# Minibinder substitutions against a Saccharopolyspora beta/gamma crystallin

The target is a beta/gamma crystallin from Saccharopolyspora.

Target sequence: MALAKILKRASLSAMAVGVLASGAALGLTAPASAAGAGSLTVCSKGNYASYVEFPSRGGMTTTIVNAGECRDFNNLGSSNNVEQINVFGIQGPSTFWIQSGSFRASKGGNVHTYGSSADAWAMTPQV

Starting binder sequence: MTVVEVLEEMANDPDYSEDDREAFREIAETAKKNGFDVDFKEEEPKDPGERRRALLAFLRKQQA

Folding the sequences together gives this model.
């Protein structure tokens, strides 16, 4: 009698056990690219320009990537540490926060931004 | 509906841009390959933006 309700929860518990499960398990990371070590590729696929900020690097940012464009940012080093990044959009004179993500310079990665300035979203690197 | 079923429905919804639909297909394919497909309780969404935001928030919560 005590056994009957556990089976379904064990399945959900298995997924919950994945602490810090990468977005790759759920597909929330940007597609793999040839960017490689020391590089971040930023693609603005929404109707707005975007850029990425590295708060652990004194607030360094990429340059602005215009709507419909992709740009590679190289020379980001080779650290194996995971650092936070912040993804911002630009529409006219205004900037707006879209999302945070993680970045590991030794692996590199991609940021893709989507949607409109009123309803923006992004995919960020797999670390 | 499950997360994969919702994502595939969104990937075929012309109210999303082509880039958005492509992203939804990729997320759905990754979830299927990893065997991660859970129920997503959804009220009738009022617009495509609300649906996407609710689904992505749910998915991000599952990763935490």
């Amino acid at each position: 009698m005590a056994l009957a309700k556990i089976l379904k929860r064990a399945s959900l518990s298995a997924m919950a056990v994945g602490v810090l499960a990468s977005g790759a398990a759920l597909g929330l990371t940007a597609p793999a690219s040839a960017a490689g070590a020391g590089s971040l590729t930023v693609c603005s696929k929404g109707n707005y320009a975007s850029y990425v900020e590295f708060p652990s690097r004194g607030g360094m940012t990429t340059t602005i990537v215009n709507a419909g464009e992709c740009r590679d940012f190289n020379n980001l080093g080779s650290s194996n540490n995971v650092e936070q990044i912040n993804v911002f959009g630009i529409q006219g004179p205004s900037t707006f926060w879209i999302q945070s993500g993680s970045f590991r310079a030794s692996k590199g990665g991609n940021v893709h931004t989507y949607g409109s300035s009123a309803d923006a979203w992004a995919m960020t690197p797999q670390v | 509906m499950t997360v994969v079923e919702v994502l595939e429905e969104m990937a075929n919804d012309p109210d999303y841009s082509e880039d958005d639909r492509e992203a939804f297909r990729e997320i759905a394919e990754t979830a299927k390959k990893n065997g991660f497909d859970v129920d997503f309780k959804e009220e009738e969404p009022k617009d495509p933006g609300e649906r996407r935001r609710a689904l992505l928030a749910f998915l991000r919560k599952q990763q935490a």

All structures and outcomes here are computed predictions, not laboratory measurements.

## Trial 1: Asp19→Ile + Glu26→Gly

In binder helix 2, Asp19 rests against target Lys45 and Tyr114, and Glu26 against target Pro31. The variant is predicted to bind more weakly than the starting design, which remains the incumbent. It cannot be placed reliably, but losing a charge beside lysine or loosening the helix with glycine could be responsible.

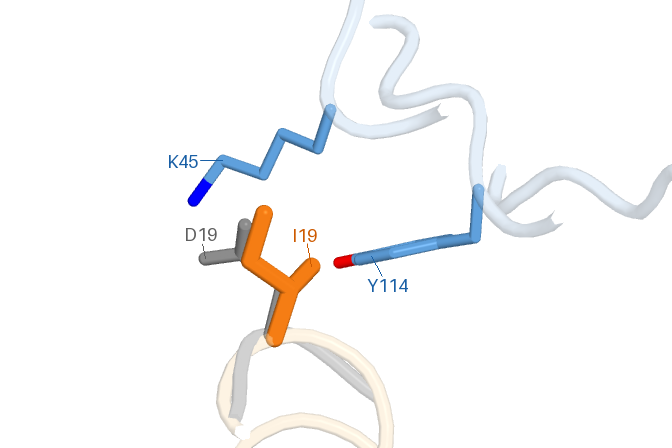
Asp19→Ile overlaid on the incumbent's pose, with the old side chain gray, the new one orange, and target Lys45 and Tyr114 blue. Each close-up shows one of several predicted models, with close polar atoms joined by dashes; the text follows the consensus of the predictions, so the two can differ.

## Trial 2: Ile27→His + Arg53→Tyr

Binder Ile27, in helix 2, lies against target Gly27 and Leu28, while Arg53, in helix 3, forms a salt bridge with target Asp119. The pair is computed to be strongly unfavorable. No dependable pose emerges, and either the lost aliphatic packing or the lost charge pair may account for this.

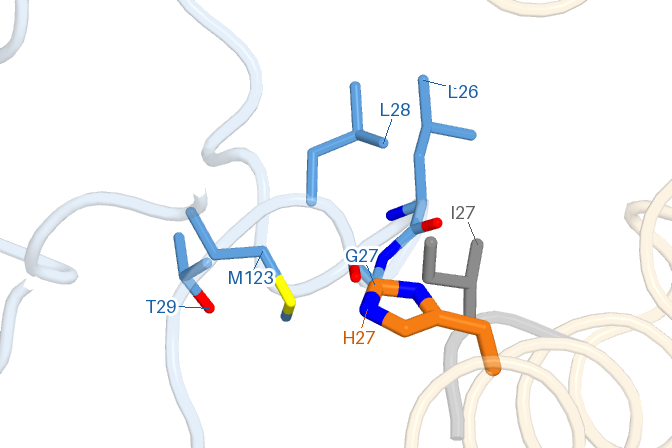
Ile27→His overlaid on the incumbent's pose, near target Gly27 and Leu28.

## Trial 3: Glu26→Met + Gln63→Val

Binder Glu26 touches target Pro31. Gln63, ending binder helix 3, hydrogen-bonds to the backbone of target Ser22 and contacts target Leu26 and Leu28. This variant is predicted to bind much more tightly and becomes the incumbent.

Methionine keeps the proline contact, and valine nestles against target Ala21, Ser22, Gly23 and Leu26. Nonpolar side chains probably suit these largely nonpolar patches, though the two contributions cannot be separated.

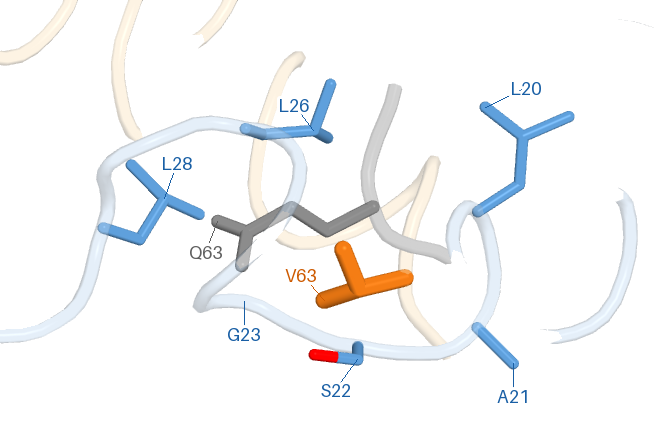
Gln63→Val beside target Ala21, Ser22, Gly23 and Leu26.

## Trial 4: Asp19→Glu + Ala31→Glu

Binder Asp19 meets target Lys45 and Tyr114, and Ala31, further along helix 2, only grazes target Ala25. The substitutions are computed to be very unfavorable and are dropped. The pose is uncertain. Since position 19 keeps its charge, the cause may be its added length or the larger, charged residue at 31.

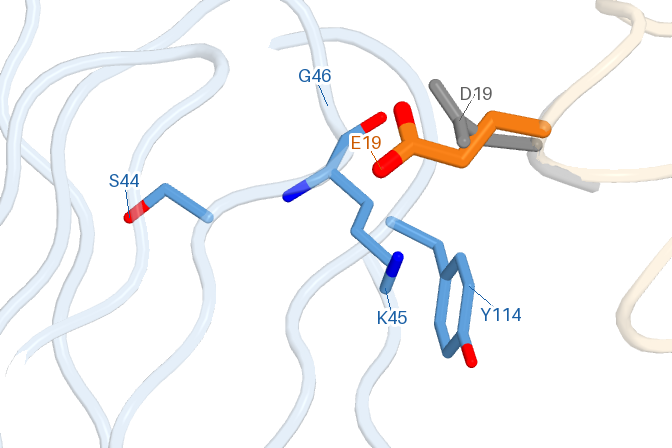
Asp19→Glu overlaid on the incumbent's pose, near target Lys45 and Tyr114.

## Trial 5: Ile27→His + Phe36→Trp

Binder Ile27 contacts target Gly27, and Phe36, in a binder loop, leans on target Leu26. Predicted binding is much weaker, and the variant has no reliable placement. Histidine at 27 is shared with trial 2, which casts suspicion on its polar ring, although the bulkier tryptophan could also contribute.

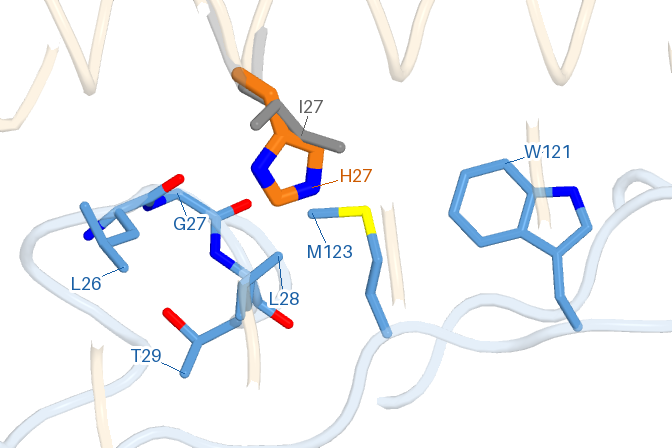
Ile27→His overlaid on the incumbent's pose, near target Gly27, Leu28 and Trp121.

## Trial 6: Leu56→Phe + Val63→Gln

In binder helix 3, Leu56 sits against target Trp121, and Val63 against target Ala21, Ser22, Gly23 and Leu26. The combination is computed to be favorable, so the incumbent now carries Met26, Phe56 and Gln63.

Phenylalanine keeps the tryptophan contact, glutamine hydrogen-bonds to the backbone of target Gly23 and touches target Leu26, and binder Ile27 regains target Leu28. A broader aromatic surface against tryptophan is a plausible source of the gain, so glutamine need not be better than valine.

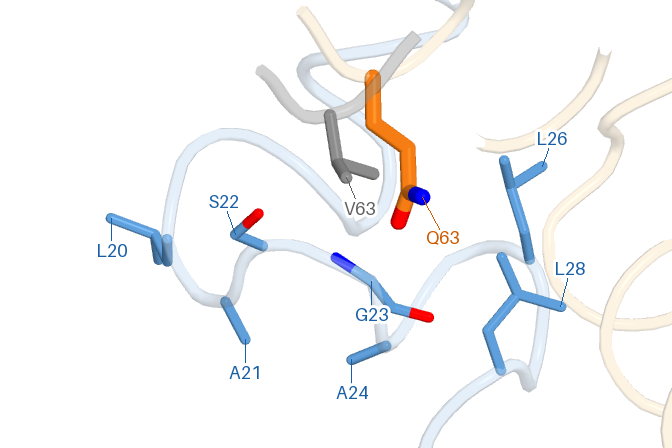
Val63→Gln beside target Ser22, Gly23 and Leu26.

## Trial 7: Met26→Phe + Gly49→His

Binder Met26 contacts target Pro31 and Met123, while Gly49, in helix 3, scarcely reaches target Asp119. Predicted binding is essentially unchanged, and the incumbent stays.

Phenylalanine retains both partners, and histidine hydrogen-bonds to target Asp119. Binder Ile27 also reaches target Met123, and binder Arg60 hydrogen-bonds to target Gln99. The contacts do not explain why these additions bring no benefit.

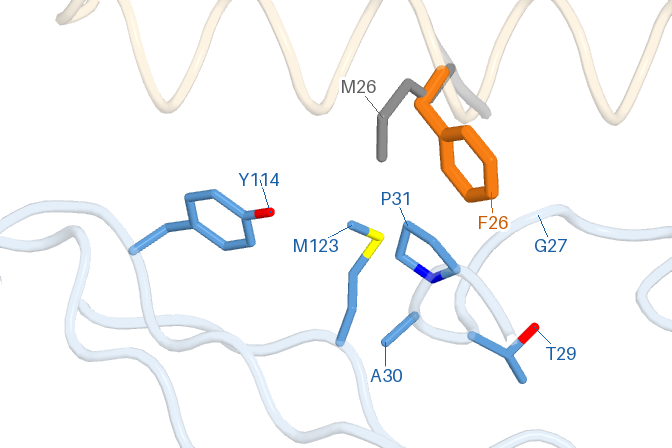
Met26→Phe beside target Pro31 and Met123.

## Trial 8: Asp20→Asn + Gly49→Leu

Asp20, in binder helix 2, hydrogen-bonds to the backbone of target Gly115 and lies against target Trp121. Binder Gly49 brushes target Asp119. The variant is predicted to bind far more weakly.

Asparagine hydrogen-bonds to the tryptophan instead of the backbone, leucine presses on target Asp119, and binder Arg53 gains a bond to the backbone of target Ala118. The cost may come from losing the Gly115 anchor or from crowding a carboxylate with a nonpolar group.

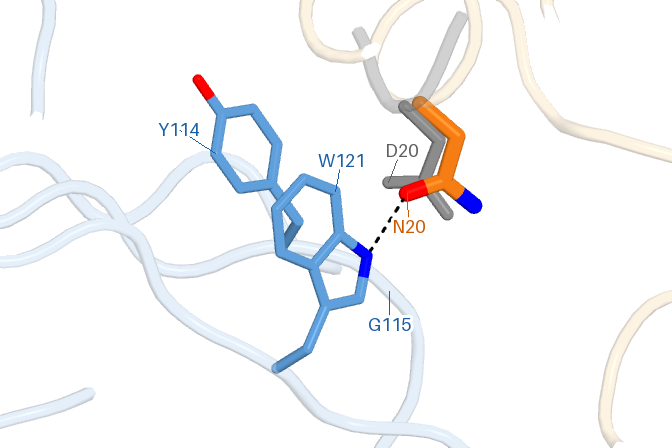
Asp20→Asn beside target Tyr114, Gly115 and Trp121.

## Trial 9: Met26→Tyr + Ile27→His

Binder Met26 rests on target Pro31 and Met123, and its neighbor Ile27 on target Leu28. Replacing both is computed to be strongly unfavorable and leaves no trustworthy pose. An aromatic ring at 26 is tolerated in trial 7, so histidine is again the likelier cause, though it is not tested alone.

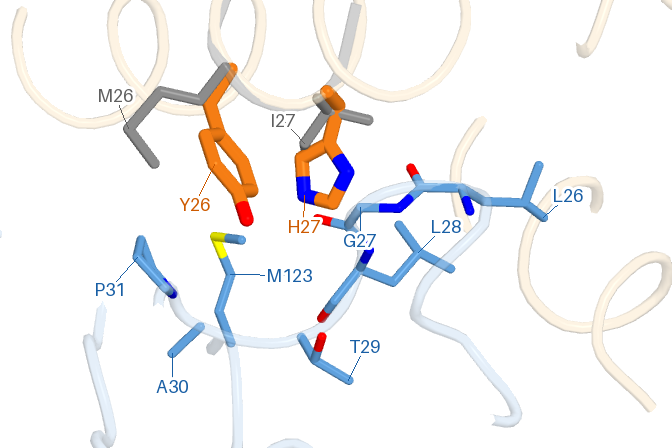
Met26→Tyr + Ile27→His overlaid on the incumbent's pose, near target Leu28, Pro31 and Met123.

## Trial 10: Ile27→Ser + Gln63→Lys

Binder Ile27 touches target Leu28, while binder Gln63 bonds to the backbone of target Gly23 and contacts target Leu26. The resulting design is predicted to bind much more weakly.

The binder shifts: serine hydrogen-bonds to the backbone of target Gly27, and lysine only skims target Leu26. Binder Glu22 gains a salt bridge to target Lys45, but binder Asp20 and Met26 lose target Gly115 and Met123, respectively. The new polar bonds apparently cannot make up for the lost packing and anchoring.

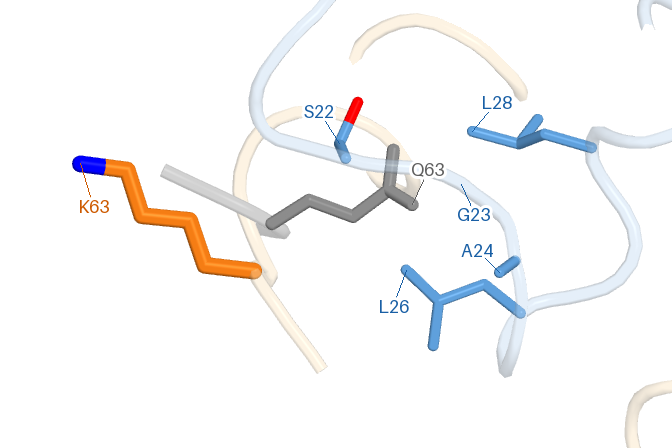
Gln63→Lys near target Gly23 and Leu26.

## Trial 11: Ile27→Thr + Leu59→Lys

Binder Ile27 and Leu59 meet target Leu28 from helices 2 and 3, and Leu59 also touches target Leu26. The computed effect is very unfavorable. Although no pose can be trusted, both substitutions bring polarity to a leucine patch, which probably wants hydrocarbon partners.

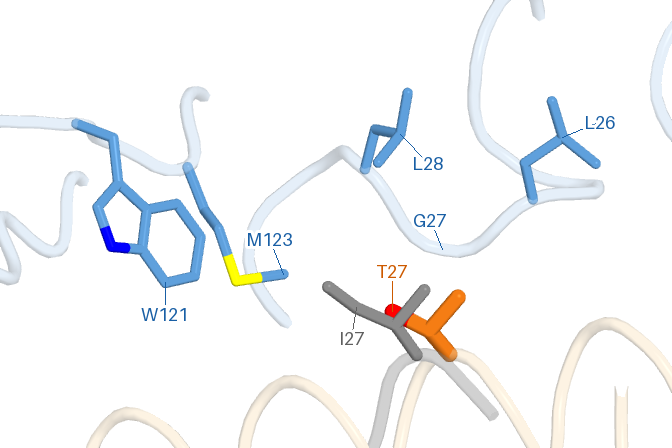
Ile27→Thr overlaid on the incumbent's pose, near target Leu26, Gly27 and Leu28.

## Trial 12: Asp19→Phe + Phe36→Leu

Binder Asp19 lies beside target Lys45, and binder Phe36 beside target Leu26. The variant is predicted to bind more weakly than the incumbent.

The new phenylalanine contacts target Lys45 and Tyr114, and leucine keeps target Leu26, but binder Asn34 stops packing against target Ala25. Lost charge complementarity or a smaller loop side chain could explain the decline.

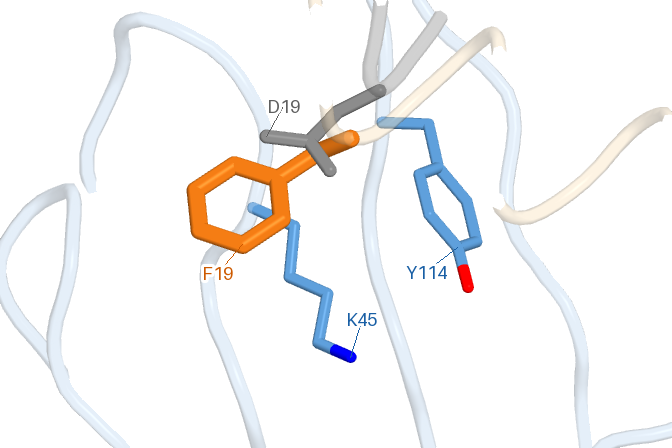
Asp19→Phe beside target Lys45 and Tyr114.

## Trial 13: Arg53→Glu + Phe56→Trp

Binder Arg53 pairs with target Asp119, and binder Phe56 rests on target Trp121. Together the substitutions are computed to be highly unfavorable, with no settled pose. Glutamate would be expected to repel the aspartate, and tryptophan may be too large for position 56.

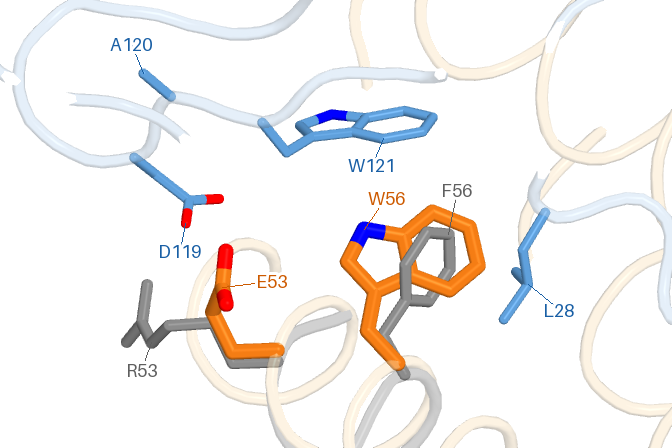
Arg53→Glu + Phe56→Trp overlaid on the incumbent's pose, near target Asp119 and Trp121.

## Trial 14: Gln63→Thr + Ala64→Gln

Binder Gln63 bonds to the backbone of target Gly23 and touches target Leu26, while the binder's terminal Ala64 has no consistent partner. The variant is predicted to bind more tightly, and both substitutions join the incumbent.

Threonine fits against target Ser22 and Leu26, position 64 still makes no lasting contact, and binder Met26 loses target Met123. Taken with the valine of trial 3, this suggests that a compact, beta-branched residue suits position 63, although an indirect effect of Gln64 remains possible.

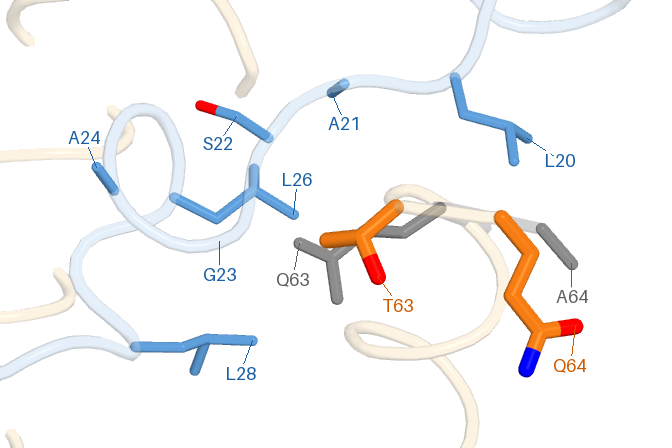
Gln63→Thr + Ala64→Gln near target Ser22, Gly23 and Leu26.

## Trial 15: Arg52→Ile + Phe56→Trp

In binder helix 3, Arg52 forms a salt bridge with target Asp119 and, like Phe56, contacts target Trp121. Much weaker binding is predicted, and the placement is unreliable. Isoleucine cannot keep the salt bridge, but tryptophan at 56 also appears in trial 13, so either could be at fault.

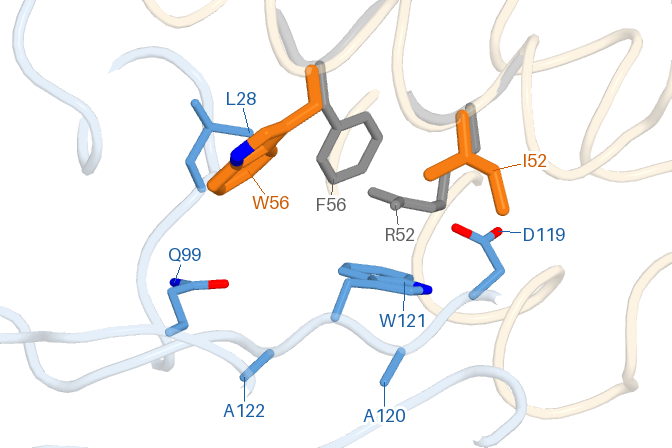
Arg52→Ile + Phe56→Trp overlaid on the incumbent's pose, near target Asp119 and Trp121.

## Trial 16: Leu59→Phe + Gln62→Tyr

In binder helix 3, Leu59 contacts target Leu28, and Gln62 lightly brushes target Leu20, Ala21 and Leu26. This pair is computed to be unfavorable. Phenylalanine reaches target Leu26 and Leu28, while tyrosine only grazes that Leu26. The contacts offer no clear explanation, though the rings may be too bulky here.

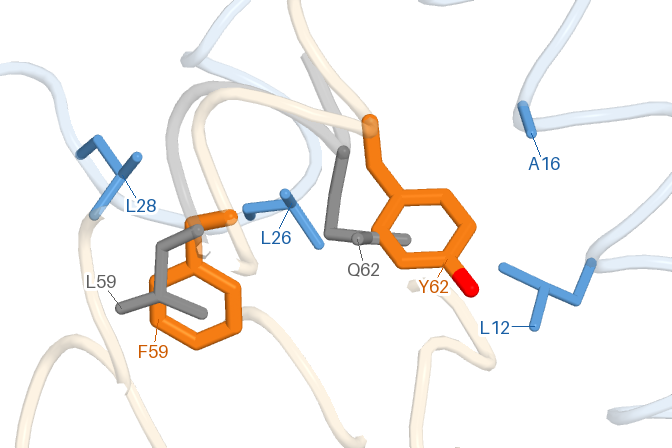
Leu59→Phe + Gln62→Tyr near target Leu26 and Leu28.

## Trial 17: Arg53→Met + Leu59→Phe

Binder Arg53 bridges to target Asp119, and binder Leu59 sits on target Leu28. The variant is predicted to bind far more weakly and has no dependable pose. The drop exceeds that of trial 16, which shares Phe59, pointing tentatively to the missing salt bridge.

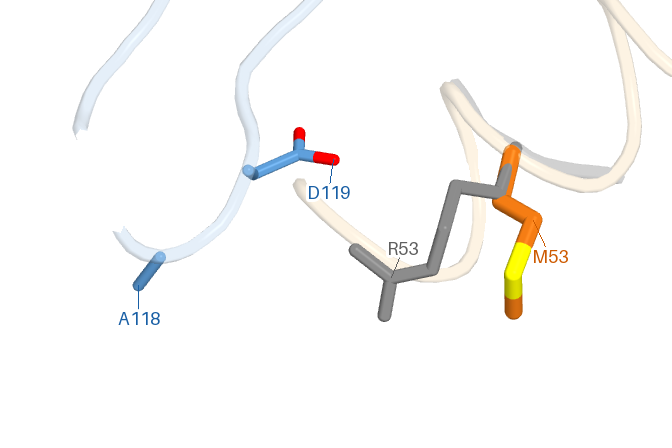
Arg53→Met overlaid on the incumbent's pose, near target Ala118 and Asp119.

## Glu26→Met + Leu56→Phe + Gln63→Thr + Ala64→Gln

The best design is the incumbent from trial 14. It has a confidently modelled interface and is predicted to bind much more tightly than the start.

Final binder sequence: MTVVEVLEEMANDPDYSEDDREAFRMIAETAKKNGFDVDFKEEEPKDPGERRRALFAFLRKQTQ

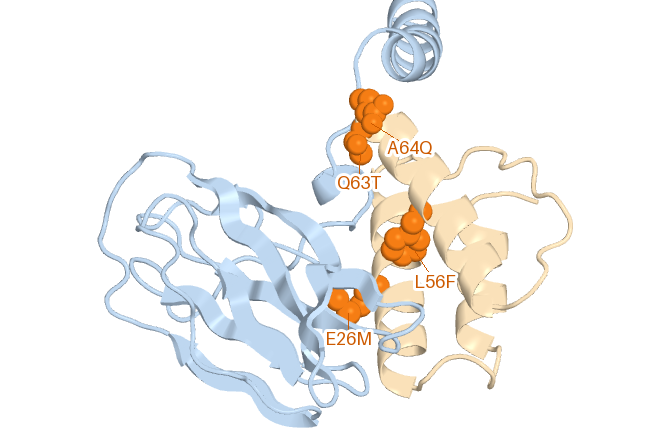
The final complex, with the target pale blue, the binder pale orange, and side chains that differ from the start as orange spheres.

The predictions favor surrounding target Trp121 with binder Ala23, Phe24, Ile27 and Phe56, and covering target Leu26 and Leu28 with the nonpolar binder residues Ile27, Phe36 and Leu59. They also favor keeping the binder's charged contacts: Arg52 and Arg53 with target Asp119, Asp20 with the backbone of target Gly115, and Asp19 beside target Lys45. A small branched side chain appears to suit binder position 63. Binder Met26 and Gln64 arrive with gains but are not among the final interface contacts.

Because every trial pairs two substitutions, these preferences are inferences. On the binder, the predictions argue against polar residues at 27, lysine or phenylalanine at 59, tryptophan at 56, and replacing the interface arginines or aspartates. Extra hydrogen bonds alone are no sign of tighter predicted binding.